# Designing a minibinder for an actinomycete methyltransferase

The target is a methyltransferase family protein from Actinomycetes: MTDARLGGIVAWWSIVHTPPQVLPTIVAEFHRTLAPGGHLLLGFHAGDELVRRDRAYGHPVTVESYRHPPERVAGLLERVGFTVTARLVTQEPDAPQGACLLARRPAAG

The starting binder is: MKKIKFKFNKKFIVKLGGKEILVEMWFSAETEEEVESQLKILEKALDIIDEDSKKFIKIVKKEIKKEYEKLLKERKQ

This is the structural model for those sequences.
Amino acid sequence: MTDARLGGIVAWWSIVHTPPQVLPTIVAEFHRTLAPGGHLLLGFHAGDELVRRDRAYGHPVTVESYRHPPERVAGLLERVGFTVTARLVTQEPDAPQGACLLARRPAAG
Amino acid sequence: MKKIKFKFNKKFIVKLGGKEILVEMWFSAETEEEVESQLKILEKALDIIDEDSKKFIKIVKKEIKKEYEKLLKERKQ
Repeated sequence: MTDARLGGIVAWWSIVHTPPQVLPTIVAEFHRTLAPGGHLLLGFHAGDELVRRDRAYGHPVTVESYRHPPERVAGLLERVGFTVTARLVTQEPDAPQGACLLARRPAAG
Repeated sequence: MKKIKFKFNKKFIVKLGGKEILVEMWFSAETEEEVESQLKILEKALDIIDEDSKKFIKIVKKEIKKEYEKLLKERKQ
């Protein structure tokens, strides 16, 4: 991705296949490619686990989803220079918790 | 429950604060229920954020819905 070209990044359930050890790299890339003053909107499953499903309806298929602690993700964002401006953790009936983080790359002062 | 993959990567222009900004979006959902749940979370975020961010999120939500409707039309039998 080209440096500082984006005014906004939306990653909506795109890190559910990202292992925790790769998250710092991904978050650093978001910061590098987002212009100062830019918006980051990040949505994912909340938790601290890998969930493996070995069956989808009628088919033998493996689906793997990482759930990430929202506070850990927010910490990663802050470490690379984001300001986290909103944090939401929700619970839907019979569903994993959802998390939404809104962050800004600060304007260059 | 029917498994329907909705995944896209898209760039689009948003007019925000008198400027045009380029936004890149990645979206993923495995089922229709997940699409609905993920959009509901986005709606809830509108209740807790500042006014400038509300405009950004409203536009993002509209764009996700547009892509979702397109995918549903492509999948309709």

No experiment stands behind these structures or binding outcomes; all are computed predictions.

## E to S at position 30, Q to E at position 38

These changes would impair recognition of the target. True? True, predicted recognition is worse than for the template, the best design so far, which is still the starting binder.

Binder position 30, in a loop, loses a faint touch on target H17. In the first helix, E38 hydrogen-bonds to target W12 and W13 but gives up Q38's packing on W12. The binder also shifts, altering how its second strand pairs with the target's backbone. Neither change is kept.

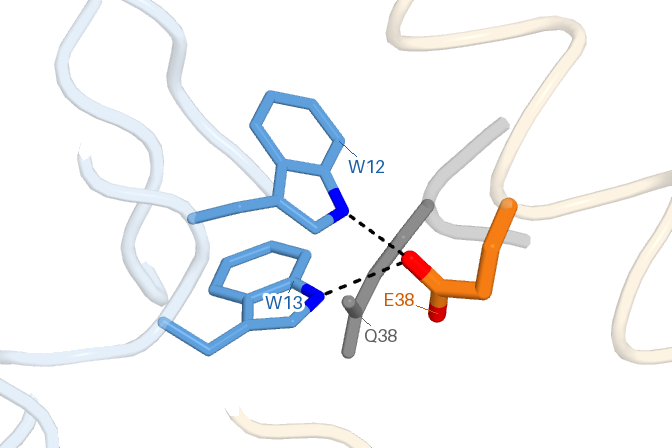
Q to E at position 38 beside target W12 and W13, with the old side chain gray, the new one orange and target residues blue. Dashes in these pictures mark polar contacts in a single prediction; the text goes by what most predictions agree on, which may be fewer bonds.

## E to D at position 24, F to I at position 56, I to L at position 57

Keep, cut, or indifferent? Cut; predicted binding worsens sharply.

No reliable binding arrangement emerges. In the template, E24 pairs its backbone with target G8 and V10, while F56 and I57 in the second helix cover target G8, V10, H39 and L41. Aspartate suits strands poorly and may disturb the pairing, but the three effects cannot be separated.

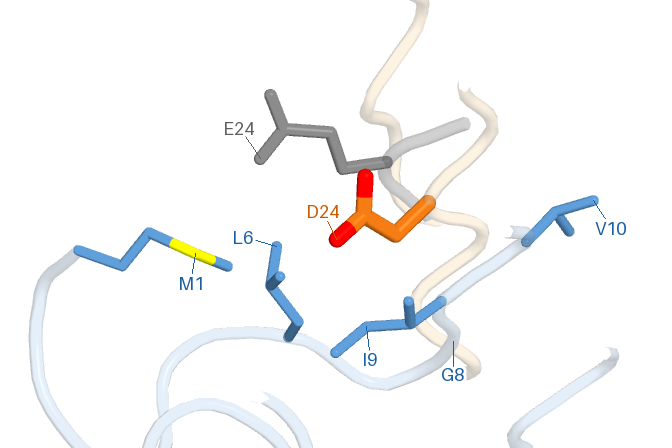
E to D at position 24, laid onto the template's pose, near target L6, G8, I9 and V10.

## Q to Y at position 38, V to L at position 60

Is the binder improved by this pair? It appears not; modelled binding is far worse.

The binder sits differently altogether. Y38 leaves target W12 and W13 for H39, T85 and L102, and binder position 60 moves from target V10 to L88. The larger side chains may not fit the original arrangement, which the template retains.

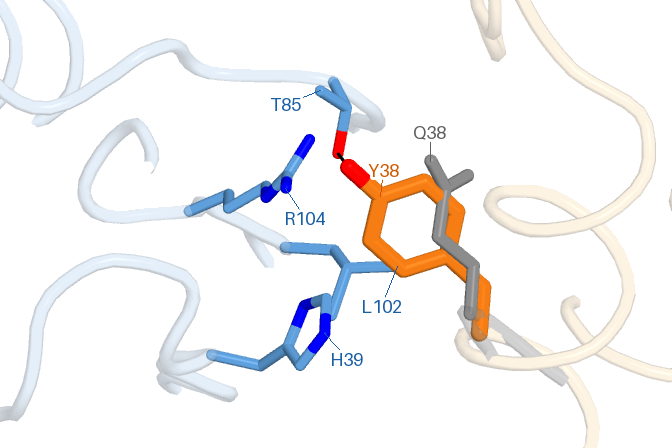
Q to Y at position 38, with the old binder laid onto the new pose, near target H39, T85 and L102.

## W to F at position 26, F to I at position 56

This candidate would recognize the target less well. True? True, and by a wide predicted margin.

No dependable placement is found. The template's W26 lies against target I9 and pairs its backbone with V10 and W12, while its F56 covers target G8, V10 and H39. Shrinking both may remove too much nonpolar contact at once, so both changes are dropped.

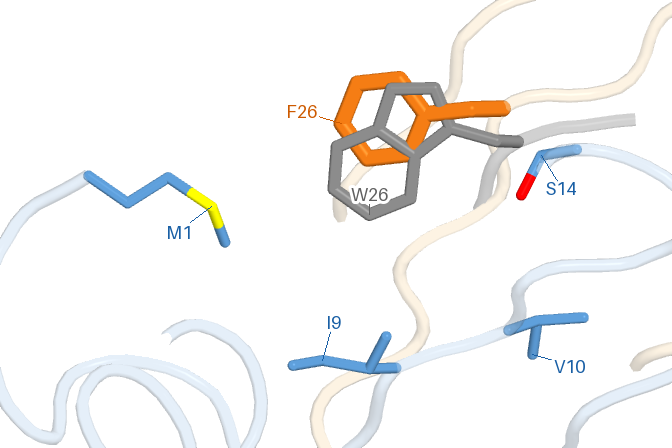
W to F at position 26, laid onto the template's pose, near target I9, V10 and S14.

## L to M at position 22, F to R at position 27

What is your call: keep, cut, or indifferent? Cut; binding is expected to worsen.

The binder's second strand slips by two residues. M22 pairs with target G8 and V10, and binder E20 takes over L22's bonds to G7 and G8. Binder R27 lies against target W13, whereas F27 met W12. Losing that aromatic partnership could contribute to the slip.

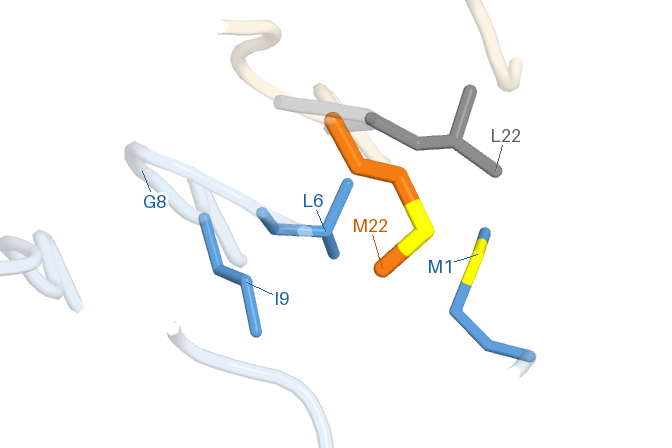
L to M at position 22, with the old binder laid onto the new pose, near target L6, G8 and I9.

## K to P at position 5, L to P at position 22

Do two prolines improve the binder? It appears so; predicted binding is better, and this candidate becomes the template.

The contacts do not explain the gain. Binder loop position 5 has no lasting target contact either way, and P22 meets target L6, G7 and G8 as L22 did. Proline restricts the backbone and may hold a useful shape.

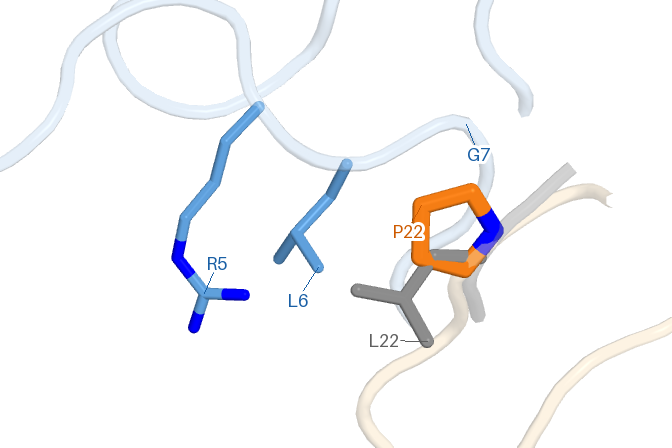
L to P at position 22 beside target R5, L6 and G7.

## E to V at position 24, A to F at position 45

These changes would impair recognition. True? Not true; predicted recognition stays about steady.

Binder V24 preserves the strand pairing and adds contact with target L6. In the first helix, A45 only grazes the target, whereas F45 fills a largely nonpolar patch including target L41, L88, C100 and L102. However, binder I41 loses target W12 and binder L42 loses target L41, perhaps cancelling the gain. The template stands.

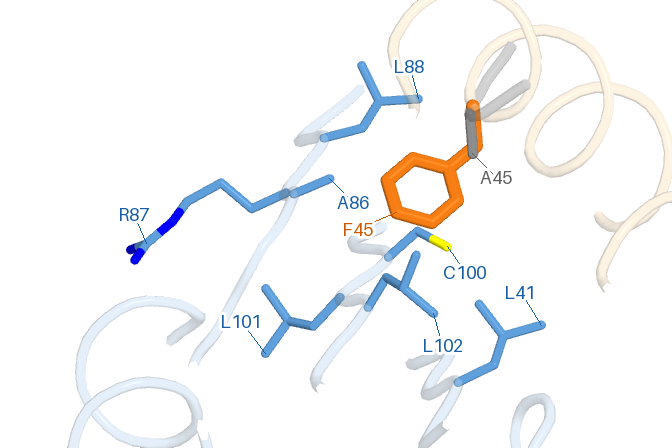
A to F at position 45 among target L41, A86, L88, C100 and L102.

## M to L at position 25, I to V at position 49

Keep this pair, cut it, or stay indifferent? Keep; modelled binding improves, giving a new template.

Both residues remain nonpolar and keep their partners: strand residue L25 rests on target V10, and loop residue V49 on target L102. Elsewhere, binder S28 gains a hydrogen bond to target H17, and binder E34 a salt bridge to target R53. A subtly better fit is plausible, though neither change can be credited alone.

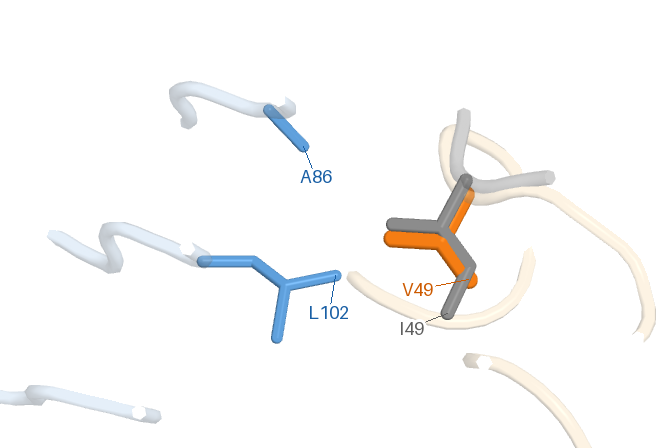
I to V at position 49 beside target A86 and L102.

## M to S at position 1, S to N at position 28, K to R at position 40

Is the binder improved by this trio? It appears so; predicted binding improves, and all three enter the template.

Binder N28 keeps serine's bonds to target W12 and H17 and adds one to the W13 backbone. In the first helix, R40 forms a salt bridge with target E92, where K40 had no stable contact. Binder S1 makes no persistent contact, so the new polar links are the likelier explanation.

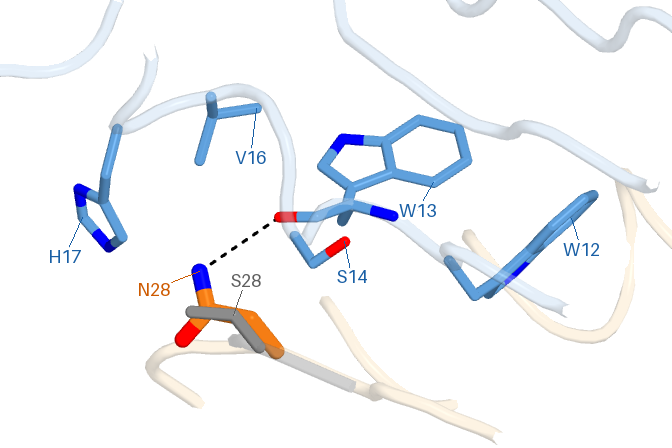
S to N at position 28 beside target W12, W13 and H17.

## V to L at position 23, E to N at position 24, Q to A at position 38

This set would weaken recognition. True? True, computed recognition falls, and the set is discarded.

Binder L23 and N24 preserve their predecessors' strand contacts. A38 packs against target W12 but loses Q38's hydrogen bond to it and its contact with W13. Binder N28 also loses its bonds to target W13 and H17, and binder E33 approaches the like-charged target E92. Any of these could contribute.

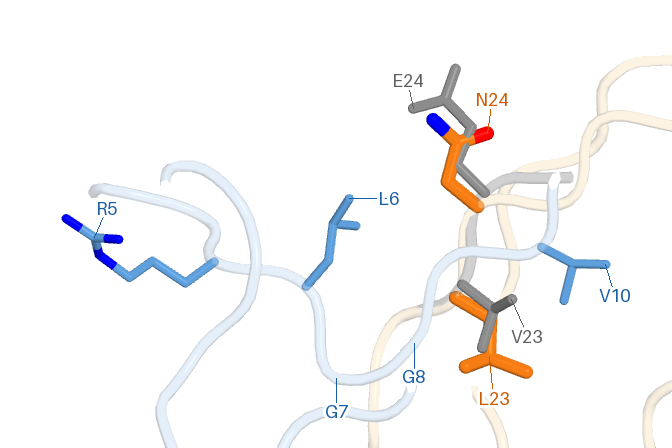
E to N at position 24 and V to L at position 23 near target L6, G7, G8 and V10.

## L to S at position 16, L to Y at position 25, W to L at position 26

Are these worth keeping, worth cutting, or neutral? Cut them; predicted binding is much worse.

Binder Y25 still meets target V10, and L26 trades target I9 for A11, but P22 loses its backbone bond to target G8. Position 16, in the first strand, has no steady target contact either way. Serine there, or bulky tyrosine at 25, might upset the binder's own packing.

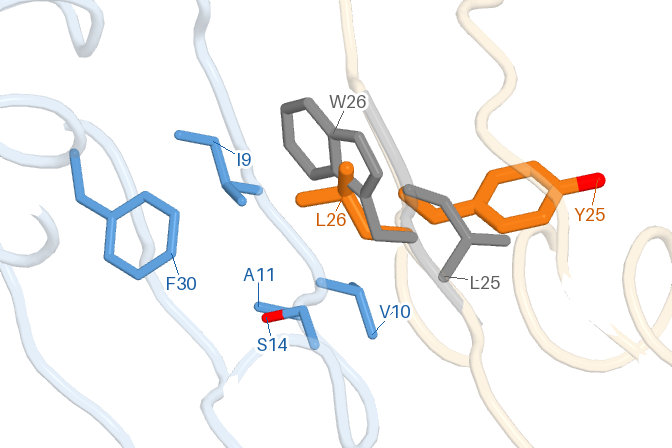
W to L at position 26 and L to Y at position 25 near target I9, V10 and A11.

## S to R at position 37, V to A at position 60

Does this pair improve the binder? It appears not; the prediction hardly changes, and the template stays.

In the first helix, R37 extends serine's contact with target E92 to A95, while binder R40 stops packing against E92. The arginines may be competing for one partner. Binder A60 still reaches target V10, suggesting that a small side chain suffices.

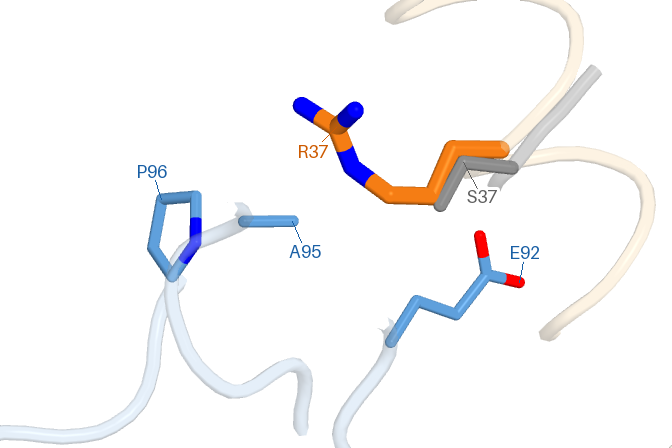
S to R at position 37 beside target E92, A95 and P96.

## A to F at position 45, F to I at position 56

These changes would harm recognition. True? Not true; modelled recognition is about level.

Binder F45 again fills the patch around target L88 and L102, while I56 gives up F56's contacts with target G8, V10 and H39. One may offset the other. Isoleucine at 56 is thus tolerable in this setting, but the template is unchanged.

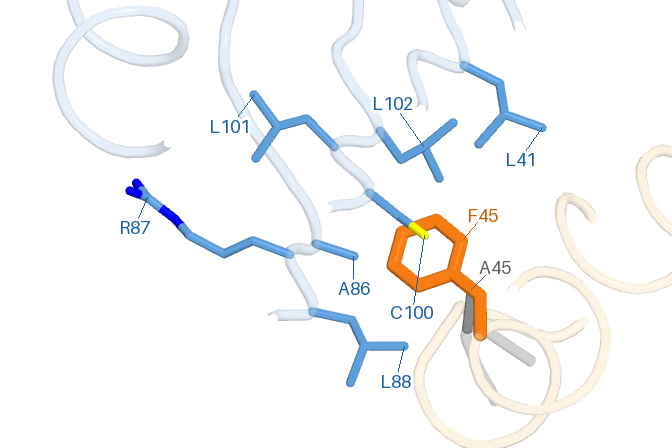
A to F at position 45 against target L41, L88, C100 and L102.

## P to L at position 22, I to V at position 41

Keep, cut, or indifferent this time? Cut; expected binding worsens.

The binder's strand again slips by two residues, with L22 pairing to target G8 and V10. The shorter binder V41 keeps target W12 and W13 but loses T90 and E92. The starting binder has L22 without slipping, so leucine alone does not force the shift.

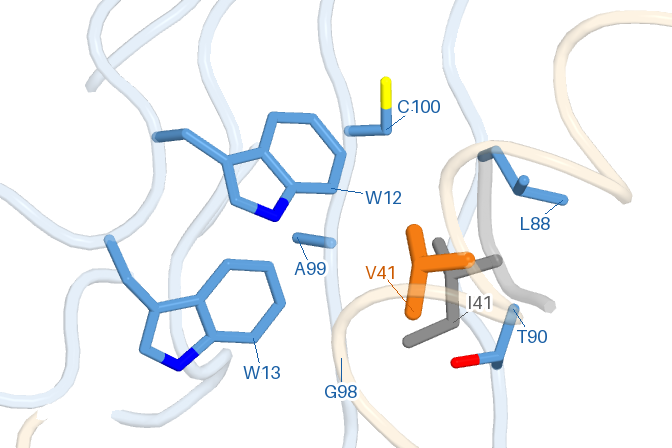
I to V at position 41 near target W12, W13 and T90.

## Q to H at position 38, I to M at position 57

Is this candidate an improvement? It appears not; predicted binding is much the same, so the template remains.

Binder H38 preserves glutamine's contacts and adds a hydrogen bond to target W13. M57 packs against target L41 and L102, where isoleucine only brushed L41. Binder I41 loses target W12 and binder F56 loses target V10, which may balance the gains.

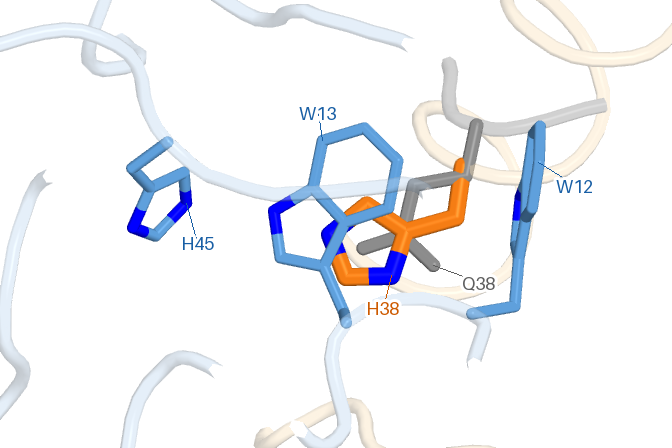
Q to H at position 38 beside target W12 and W13.

## W to L at position 26, S to R at position 37

This pair would impair recognition. True? Not true; computed recognition holds roughly steady, and neither change is adopted.

Binder L26 keeps its backbone bonds to target V10 and W12 while trading I9 for A11. R37 again meets target E92 and A95. Tryptophan therefore seems dispensable here, which points to positions 16 or 25, or the combination, for the earlier drop with L26.

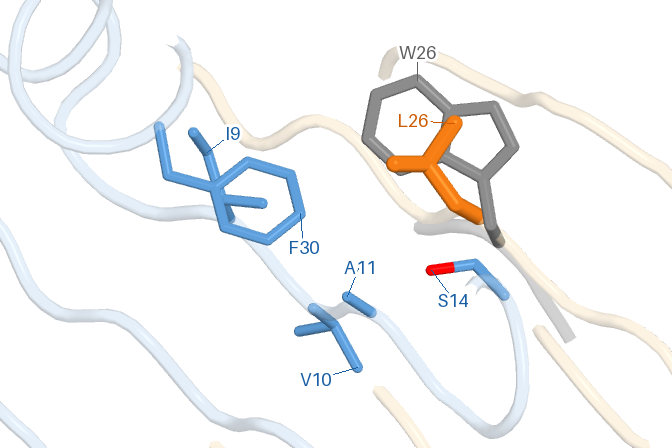
W to L at position 26 near target I9, V10 and A11.

## S to Y at position 37, Q to L at position 38, I to S at position 41

Would you keep these, cut them, or be indifferent? Cut; predicted binding declines.

Binder Y37 adds hydrogen bonds to target T90 and G98, and L38 still meets W12 and W13. But small, polar S41 only skims the surface that isoleucine covered, and binder K44 loses its bond to target T90. The new bonds apparently cannot replace the lost packing.

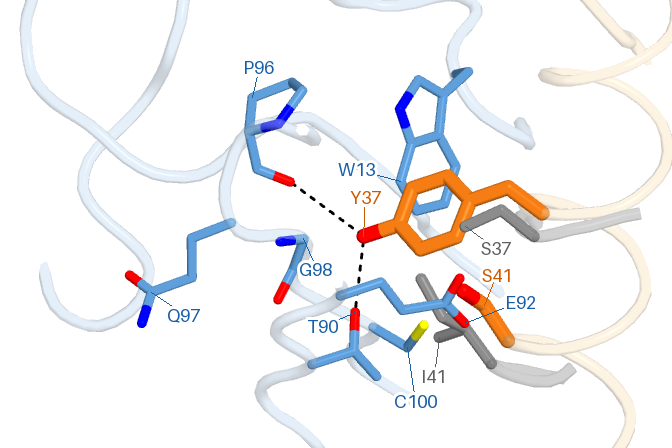
I to S at position 41 and S to Y at position 37 near target W13, T90, E92 and G98.

## What this target wants from a binder

The best design carries S1, P5, P22, L25, N28, R40 and V49. It is predicted to bind far better than the start, with a confidently modelled interface: SKKIPFKFNKKFIVKLGGKEIPVELWFNAETEEEVESQLRILEKALDIVDEDSKKFIKIVKKEIKKEYEKLLKERKQ

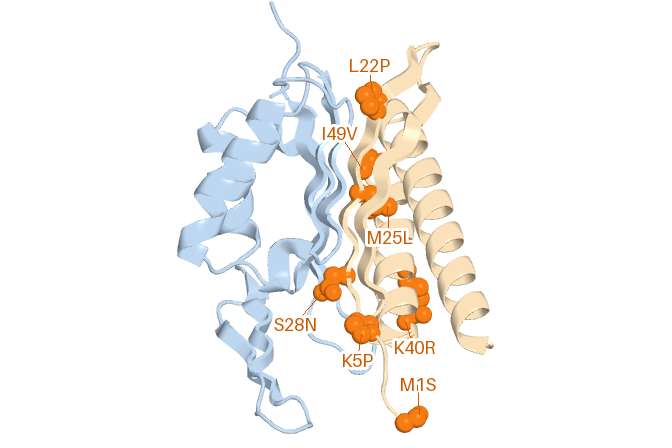
The final complex, with the target pale blue, the binder pale orange and side chains that differ from the start as orange spheres.

The predictions favor a binder strand at positions 22 to 28 paired with the target's backbone from G7 to W12. The best version has proline at 22, leucine at 25 against target V10, phenylalanine at 27 against W12, and asparagine at 28 reaching W13 and H17.

In the first helix, they favor glutamine or histidine at 38, isoleucine at 41 over the target's tryptophans, and positive side chains at 40 and 44 for target E92. Nonpolar binder residues at 48, 49, 56 and 60 cover target L88, L102 and V10. Leucine at 26, phenylalanine at 45 and alanine at 60 appear tolerated, without a net gain.

The predictions argue against slipping the strand, shrinking position 41, shrinking 26 and 56 together, and placing glutamate, tyrosine, alanine or leucine at 38. Every candidate combines changes, so these preferences for individual positions remain inferences.